The target is FAD synthase from Actinomycetes, possibly a single domain of the enzyme.

Target sequence: MGVFDGVHRGHARLIERAVSLGRQSGLPVVLTTFDPHPASVVGQRRDTSLLTTLERRAALATDLGCAAVLVLPFDQVMAQTSPEDFAAAVFDKALSARAVLVGARFRFGHRGAGDIARLKDLGACHGFAAHEVELRPGCSSTRVRELLGKGDVRGAARVLGRPHRASVCGKPECRCAPEKLPAPGTYVVDVNGVRRGTATIGKEGGISLDGRTAVAIPTTVDFISRADPGRDRAAVPDLSAIA

Starting binder sequence: VLNPNVIYIPFSQKKKGKKKAKKIKLYFPVSNFEIAKNLLKRLMKYLGLTKEQYKEIMKKIEKKIKKKKKKDDDDDDDKRIFLIIIPSNKKKKK

Co-folded model of the target and the binder:
């Protein structure tokens, strides 16, 4: 259970732990997430820019061994749901879960009143074991968004475990991606997973591929490295030179 | 925006009080269909579906799976099923 936007290496550790437990128990693993991001609904002042579409989130999770991905609508009614009502409706009635795995510092229910201790108590009532999994240090969706905001697509890829992807619509009125774009600049990219090219991100957030501002068909763009000389390049001297 | 790989399953959901559309989405690989079938059975029972409604939905899913298998040139992306379950509103609404 969680948001899992980005499916970064911390999320992957949680998913892998769940899949391992499911194989030992002969039970399928269902990744359960929300749309839209809960923080955007409860009015928290955080950057909740999208890192992955729901389809890609689901594809990444099932590639890691989840049997299915369940997406619950998150609205004000869900935001005001007590921990008890949430566990009864979702974990018990809808899923008949035998185990629920969450990341460290997981909170659920109205005003975040549910924590791991409450989840374990509810598990005793509803017949599921609650497990807390320590997340990989330095891996968070906030960290990925910060790195992208600096144009550090290599750093973002280290946290994600793969290049950051943008899904560019093929229609003229759709010149940006739903995913967060990196800072304005020029980047080395892979196009549709097969062709190396160049992407330029404008100050207004538009994307150009190989010098063109429009794409004729839907296109995926994987950000590999920054191409601007002196922007993303380390300032380390060339040690082969005698200076 | 509607994804062409998504199966939309419209049905009526009865609730006390206000009627609200609830969009529950389920994603699974075709190879996991038997596992997903059991999960779908529980979800649809929880949502108050009749056995006839369940059978209709399962027919739609099985038909979609057959079409994906016939494509053959096969790409792994064609091996996923996406469901959007949208309960319809009550017929009276003021």
């Amino acid at each position: 259970m969680g948001v899992f936007d980005g499916v970064h290496r911390g999320h992957a550790r949680l998913i892998e732990r769940a899949v391992s437990l499911g194989r030992q128990s002969g039970l399928p693993v269902v990744l359960t997430t929300f749309d839209p991001h809960p923080a955007s609904v409860v009015g928290q002042r955080r950057d909740t820019s999208l890192l992955t579409t729901l389809e890609r989130r689901a594809a990444l999770a099932t590639d890691l061994g989840c049997a299915a991905v369940l997406v619950l609508p998150f609205d004000q009614v869900m935001a005001q749901t007590s921990p008890e009502d949430f566990a009864a409706a979702v974990f018990d009635k809808a899923l008949s879960a035998r185990a629920v795995l969450v990341g460290a510092r997981f909170r659920f229910g109205h005003r975040g009143a549910g924590d791991i201790a409450r989840l374990k108590d509810l598990g005793a009532c509803h017949g599921f074991a609650a497990h807390e999994v320590e997340l990989r240090p330095g891996c968070s969706s906030t960290r990925v968004r910060e790195l992208l905001g600096k144009g550090d697509v290599r750093g973002a890829a280290r946290v994600l475990g793969r290049p950051h992807r943008a899904s560019v619509c093929g229609k003229p009125e759709c010149r940006c991606a739903p995913e967060k774009l990196p800072a304005p600049g020029t980047y080395v990219v892979d196009v549709n997973g097969v062709r190396r090219g160049t992407a330029t991100i404008g100050k207004e957030g538009g994307i150009s591929l190989d010098g063109r501002t429009a794409v004729a068909i839907p296109t995926t763009v994987d950000f590999i490295s920054r191409a601007d000389p002196g922007r993303d390049r380390a300032a380390v001297p060339d040690l082969s030179a005698i200076a | 925006v509607l994804n062409p790989n998504v199966i939309y399953i419209p049905f009526s959901q009865k609730k006390k009080g206000k009627k609200k559309a609830k969009k529950i989405k389920l994603y699974f690989p075709v190879s996991n269909f038997e596992i997903a079938k059991n999960l779908l059975k529980r979800l649809m029972k929880y949502l108050g579906l009749t056995k006839e409604q369940y059978k209709e939905i399962m027919k739609k899913i099985e038909k979609k799976i057959k079409k994906k298998k016939k494509k053959d040139d096969d790409d792994d992306d064609d091996k996923r099923i996406f469901l959007i379950i949208i309960p319809s509103n009550k017929k009276k609404k003021k």

Every structure and every effect on binding described here is predicted by computation, and none has been measured.

The first mutant combines Phe28Lys, Leu39Ala and Leu43Tyr in the binder, and predicted binding is greatly reduced. Originally, these residues rest against target Ala68, Val30 and Leu70, respectively. The mutant has no reliable modelled pose. Adding charge, removing bulk and adding bulk could each disturb this nonpolar patch, but their effects cannot be separated.

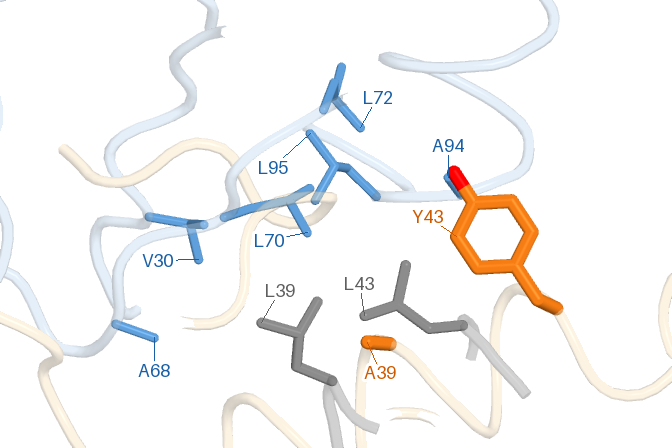
Leu43Tyr and Leu39Ala, overlaid on the earlier pose near target Val30 and Leu70, with old side chains in gray, new ones in orange and target residues in blue. Dashes in these pictures mark polar contacts in a single prediction; some don't hold up in repeat predictions, and the text doesn't count them.

With Asn3Ser, Phe28Tyr and Tyr46Arg, predicted binding again falls sharply. Binder Asn3 hydrogen-bonds to target Glu55, whereas the shorter serine makes no stable contact. Tyr28 still meets target Ala68. On the binder's helix, Tyr46 lies against target Lys93 and Ala94, but arginine keeps only the lysine, whose charge it shares. The pose shifts, perhaps because of these combined losses.

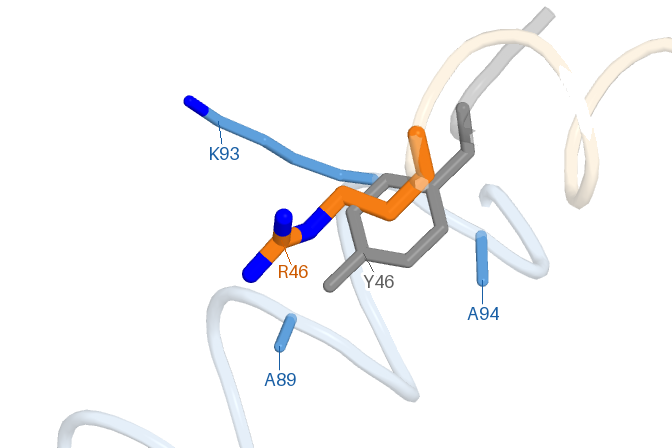
Tyr46Arg beside target Ala89, Lys93 and Ala94.

Lys25Glu, Phe28Leu and Arg80Glu together reduce predicted binding. Binder Lys25 and Arg80 form salt bridges with target Asp35 and Asp63, and reversing the charges removes both. Glu25 keeps its backbone hydrogen bond to target Val71, while Leu28 only grazes target Ala67 and Ala68. Placing acids near acids is a plausible cost, though no replacement is tested alone here.

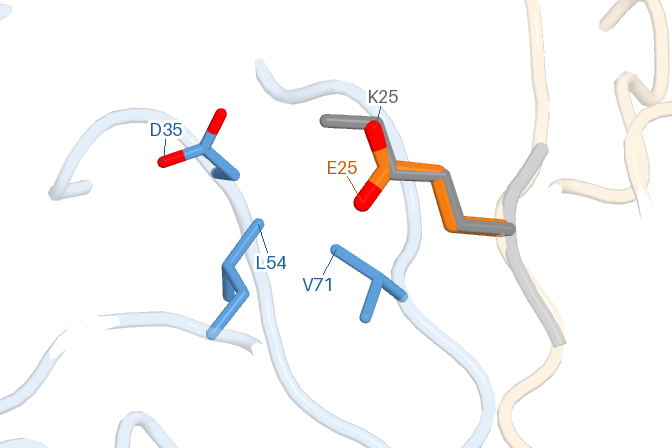
Lys25Glu with target Asp35, Leu54 and Val71.

The single replacement Lys25Pro greatly reduces predicted binding. Position 25 lies in the binder's second strand, which pairs through its backbone with the target strand carrying Val69 and Val71. Proline has no amide hydrogen to donate and fits poorly in strands. Disrupted pairing would explain why no dependable pose is found.

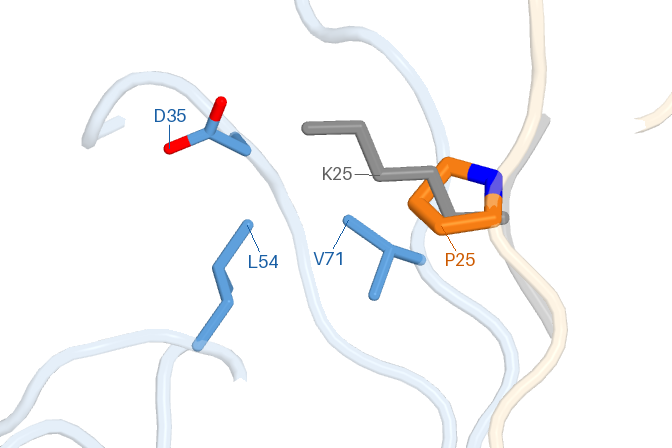
Lys25Pro with target Asp35, Leu54 and Val71.

For Lys25Ala, Asn32Leu and Tyr46Ala, predicted binding is also much reduced. Binder Ala25 preserves the strand pairing but cannot form the salt bridge to target Asp35. Leu32 touches target Ala67 without asparagine's hydrogen bond to its backbone, and Ala46 hardly reaches target Lys93. Any of these losses could contribute.

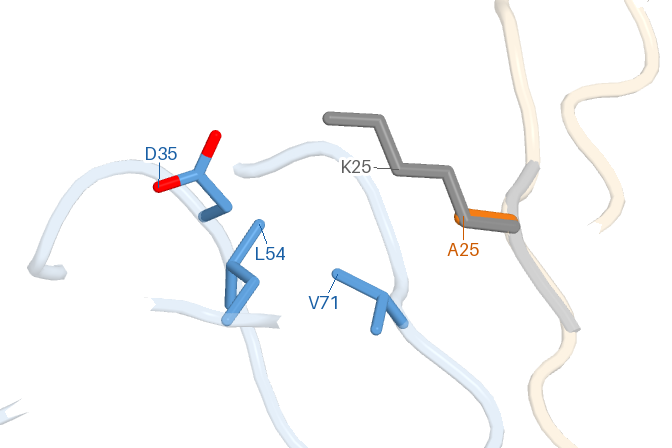
Lys25Ala with target Asp35, Leu54 and Val71.

The next mutant carries Tyr27Trp, Phe28Tyr and Phe82Tyr, and its predicted binding is reduced. Binder Tyr27 sits among target Glu55, Ala58 and Val71. Tryptophan keeps the backbone bond to target Val69 but exchanges Val71 for Leu54, and the pose moves. Binder Tyr28 makes only glancing contact, and Tyr82 makes no lasting contact. The larger rings may fit less well.

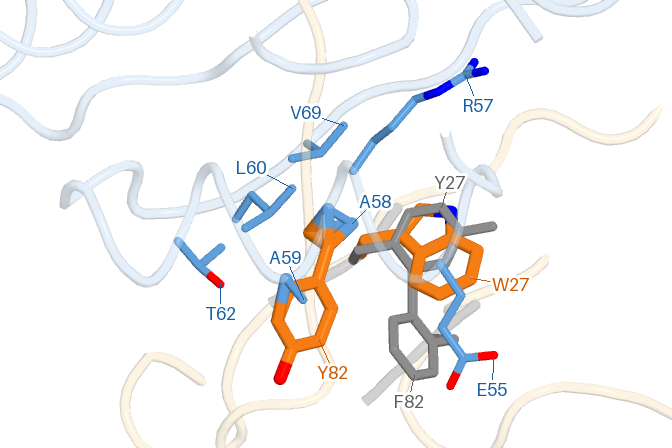
Tyr27Trp and Phe82Tyr near target Glu55, Ala58 and Val69.

Combining Lys25Trp, Leu26Asn and Tyr27Ile brings a large reduction in predicted binding. These consecutive binder residues pair with the target strand, and Leu26 lies against target Leu70. No trustworthy pose remains. A polar asparagine facing a leucine is one possible cause, as is the changed shape of its neighbours.

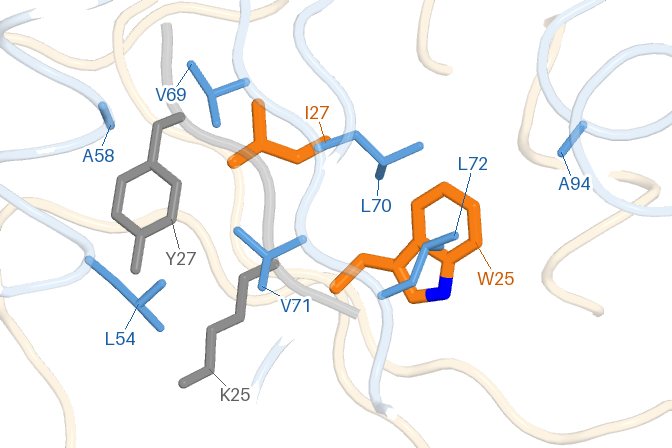
Tyr27Ile and Lys25Trp, overlaid on the earlier pose near target Val69, Leu70 and Val71.

With Leu2Lys, Ser12Tyr and Lys15Tyr, predicted binding is improved, and this mutant becomes the best design so far. None of the original residues holds a steady contact. Now Tyr15, in the binder's first strand, lies against target Gln76 and Val77, while Lys2 brushes target Ala59 and Tyr12 remains uninvolved. A broad ring suits valine's nonpolar surface, but the binder also adopts a different pose, so the gain cannot be assigned to Tyr15 alone. All three replacements are carried forward.

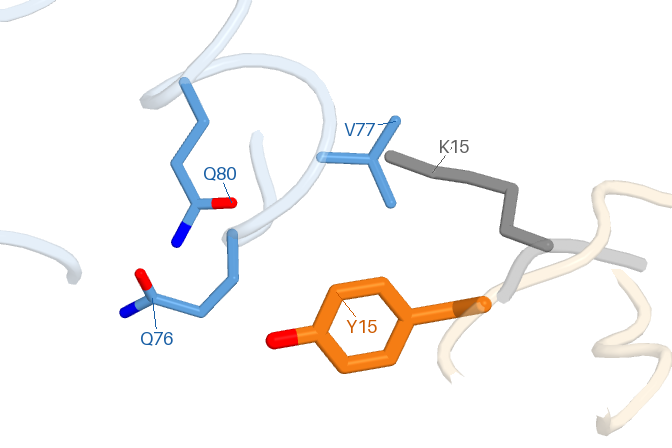
Lys15Tyr near target Gln76, Val77 and Gln80, with the old binder overlaid on the new pose.

On this new background, Leu43Tyr alone greatly reduces predicted binding. Binder Leu43 now rests on target Ala94, as does the tyrosine. The losses appear elsewhere: binder Arg42 leaves target Ala94, Ile24 leaves target Leu72, and Asn3 no longer presses on target Glu55. The bulkier ring probably unsettles how the helix sits, even though binder Phe28 gains contact with target Ala68.

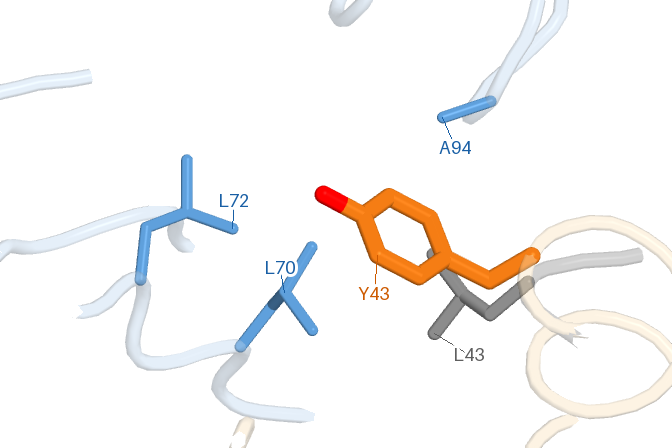
Leu43Tyr with target Leu70, Leu72 and Ala94.

Asn3Phe, Ile24Glu and Lys93Leu leave predicted binding far below that of the best design so far. Phenylalanine cannot reproduce binder Asn3's hydrogen bond to target Glu55, and glutamate puts a charge where binder Ile24 meets target Leu70 and Leu72. The binder's own Lys93 has no steady contact to lose. The mutant cannot be placed reliably, and burying a charge is one likely reason.

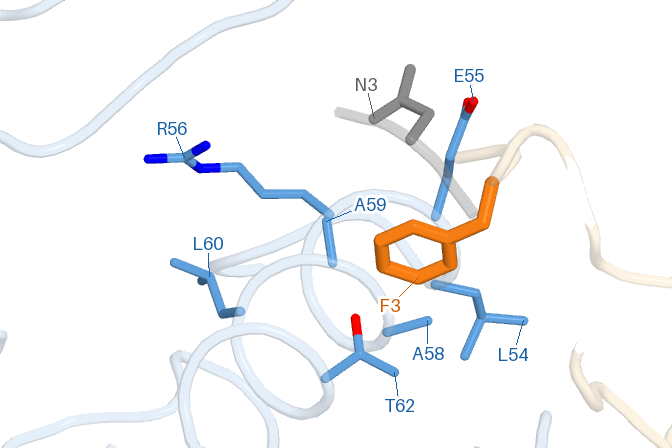
Asn3Phe, overlaid on the earlier pose near target Leu54, Glu55 and Ala58.

A mutant with Asn32Trp, Phe82Thr and Ile85Gln shows a steep reduction in predicted binding. Beforehand, binder Asn32 hydrogen-bonds to the backbone of target Ala67, and Phe82 lies against target Leu27 and Arg98. Ile85, in the binder's third strand, nestles among target Phe4, Leu14, Ile15, Ala18 and Val29. No convincing pose survives. Polar glutamine seems ill suited to that oily pocket, although the other replacements may share responsibility.

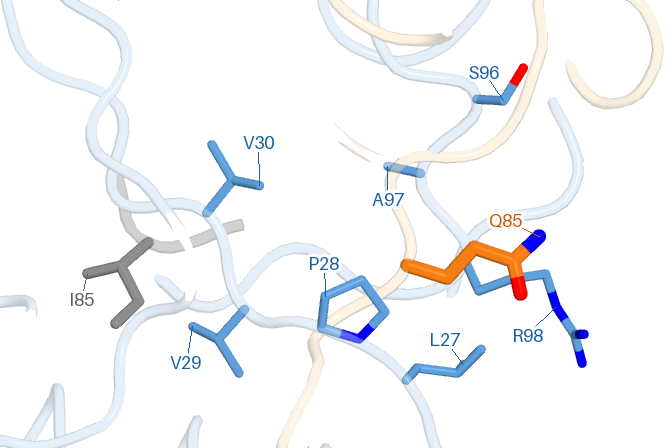
Ile85Gln, overlaid on the earlier pose near target Leu27, Pro28, Val29 and Val30.

Lys23Thr improves predicted binding and is kept in the best design so far. Binder Lys23 only skims target Pro73, and threonine lightly touches both Pro73 and Val71, while the salt bridge from binder Lys25 to target Asp35 disappears. These contacts do not explain the gain. Threonine's branched side chain favors strand conformations, so it may steady the pairing strand.

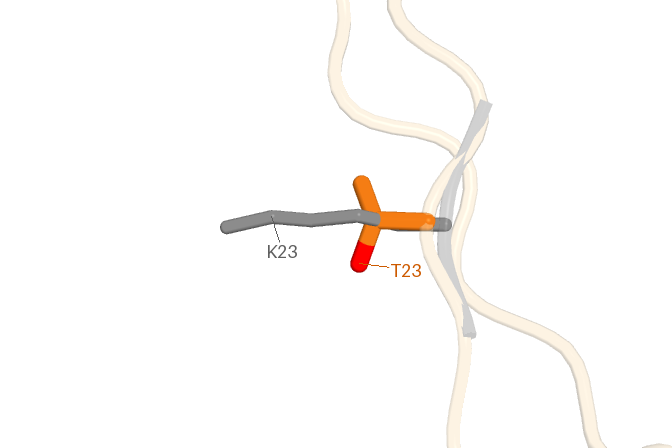
Close-up of Lys23Thr, with no target residue near enough to be drawn.

Predicted binding is reduced by Val6Trp. Binder Val6 has no stable contact, whereas tryptophan reaches target Leu54, Glu55, Ala58 and Val71, and the Lys25 salt bridge returns. However, binder Pro4 loses target Ala58 and Ala59, and Ile24 loses target Leu70. The ring enters a site already served by binder Tyr27, so its added contacts may come at the price of crowding.

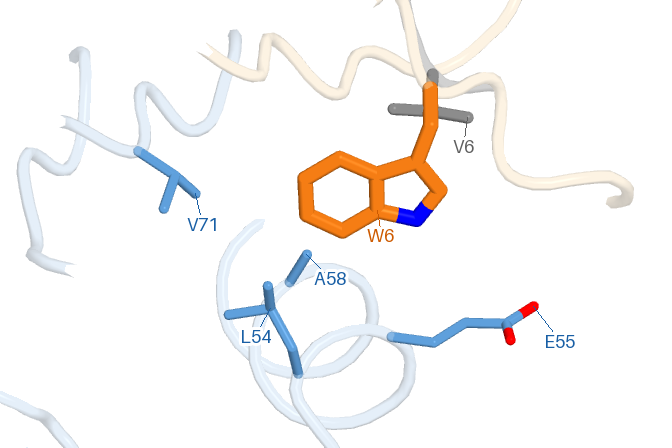
Val6Trp with target Leu54, Glu55, Ala58 and Val71.

Tested by itself, Tyr27Trp strongly reduces predicted binding. As before, tryptophan trades target Val71 for Leu54 while retaining the backbone bond to Val69. The pose shifts, and binder Pro4 and Ile24 lose the same contacts as with Val6Trp. Together, these mutants suggest that this site has room for a tyrosine but accommodates a tryptophan poorly.

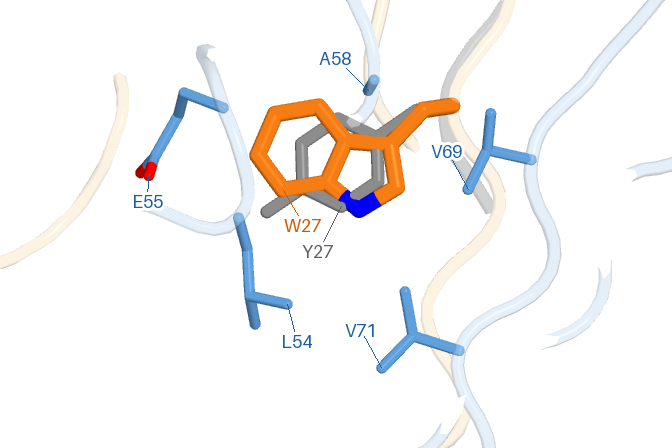
Tyr27Trp with target Leu54, Glu55, Ala58, Val69 and Val71.

The replacement Arg42Asn reduces predicted binding. From the binder's helix, Arg42 spans target Ala94 and Leu95, but asparagine reaches only Ala94. The pose shifts and binder Ile24 parts from target Leu70, although the Lys25 salt bridge reappears. Arginine's value here probably lies in its long side chain, which can cover nonpolar surface.

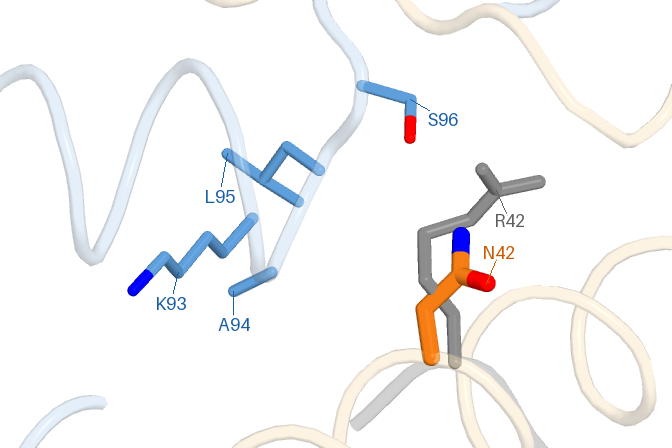
Arg42Asn with target Lys93, Ala94, Leu95 and Ser96.

When Phe28Leu is made alone, predicted binding is reduced. Binder Phe28 makes only light contact with target Ala67 and Ala68, and leucine actually sits more firmly on Ala68. The interface contacts therefore do not account for the result. The phenylalanine may instead support the binder's own fold.

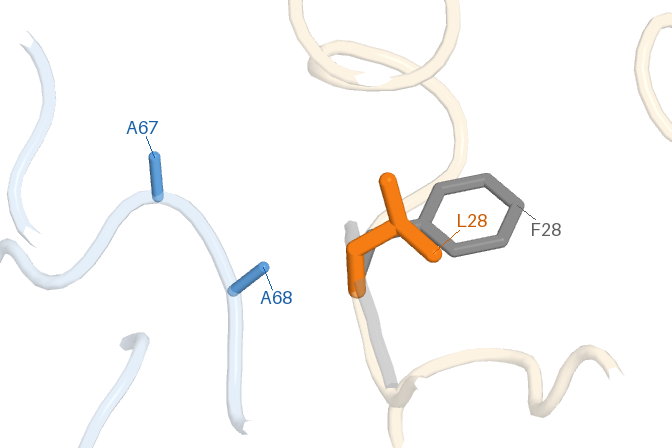
Phe28Leu with target Ala67 and Ala68.

With Lys22Met, predicted binding is essentially unchanged, and the replacement is not kept. Both side chains lie along target Pro73 and Asp75, but only the binder's lysine forms a salt bridge with Asp75. The pose shifts at no clear cost, suggesting that a long side chain matters more here than its charge.

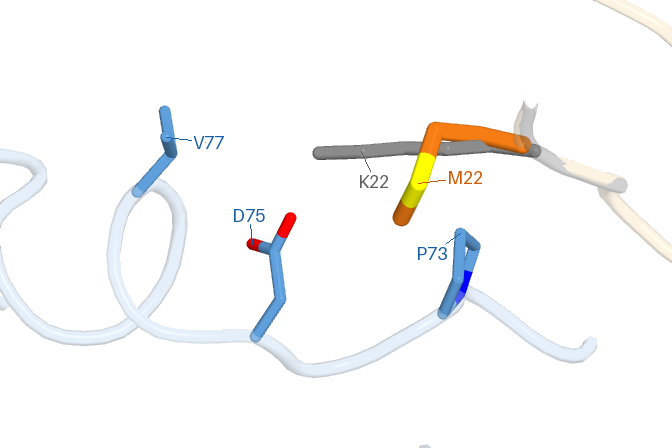
Lys22Met with target Pro73, Asp75 and Val77.

The best design overall carries Leu2Lys, Ser12Tyr, Lys15Tyr and Lys23Thr. Its predicted binding is improved over the start, and its interface is modelled with confidence.

Final binder sequence: VKNPNVIYIPFYQKYKGKKKAKTIKLYFPVSNFEIAKNLLKRLMKYLGLTKEQYKEIMKKIEKKIKKKKKKDDDDDDDKRIFLIIIPSNKKKKK

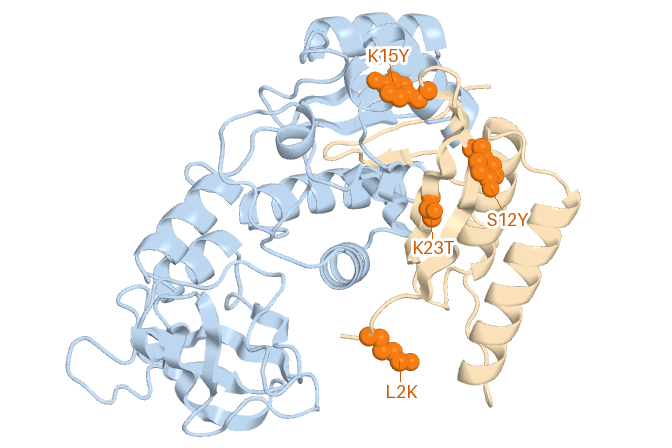
The whole final complex, with the target in pale blue, the binder in pale orange and the side chains that differ from the start as orange spheres.

For this target, the predictions favor a binder that pairs backbone to backbone with an exposed strand and covers the nonpolar surface around it. Binder positions 25 and 27 bond to target Val71 and Val69, while Leu83 bonds to target Val30. Along the binder's second strand, the preferred pattern is threonine at 23, nonpolar residues at 24 and 26 facing target Leu70, tyrosine at 27 and phenylalanine at 28.

Around this core, the models favor the binder's leucine at 43 and a long side chain at 42, near target Ala94 and Leu95. The best design also retains binder Asn3, Asn32, Tyr46 and the pocket-filling Ile85, and gains Tyr15 against target Val77, though these positions were changed only in combination. Salt bridges appear less decisive, since those from binder Lys22 and Lys25 can each be lost without a predicted penalty.

The predictions argue against proline in the pairing strand, tryptophan at binder positions 6 or 27, tyrosine at 43 and, less certainly, polar or charged groups facing the target's nonpolar patches. A new contact is best judged together with what it displaces, particularly the fit of binder Pro4 and Ile24.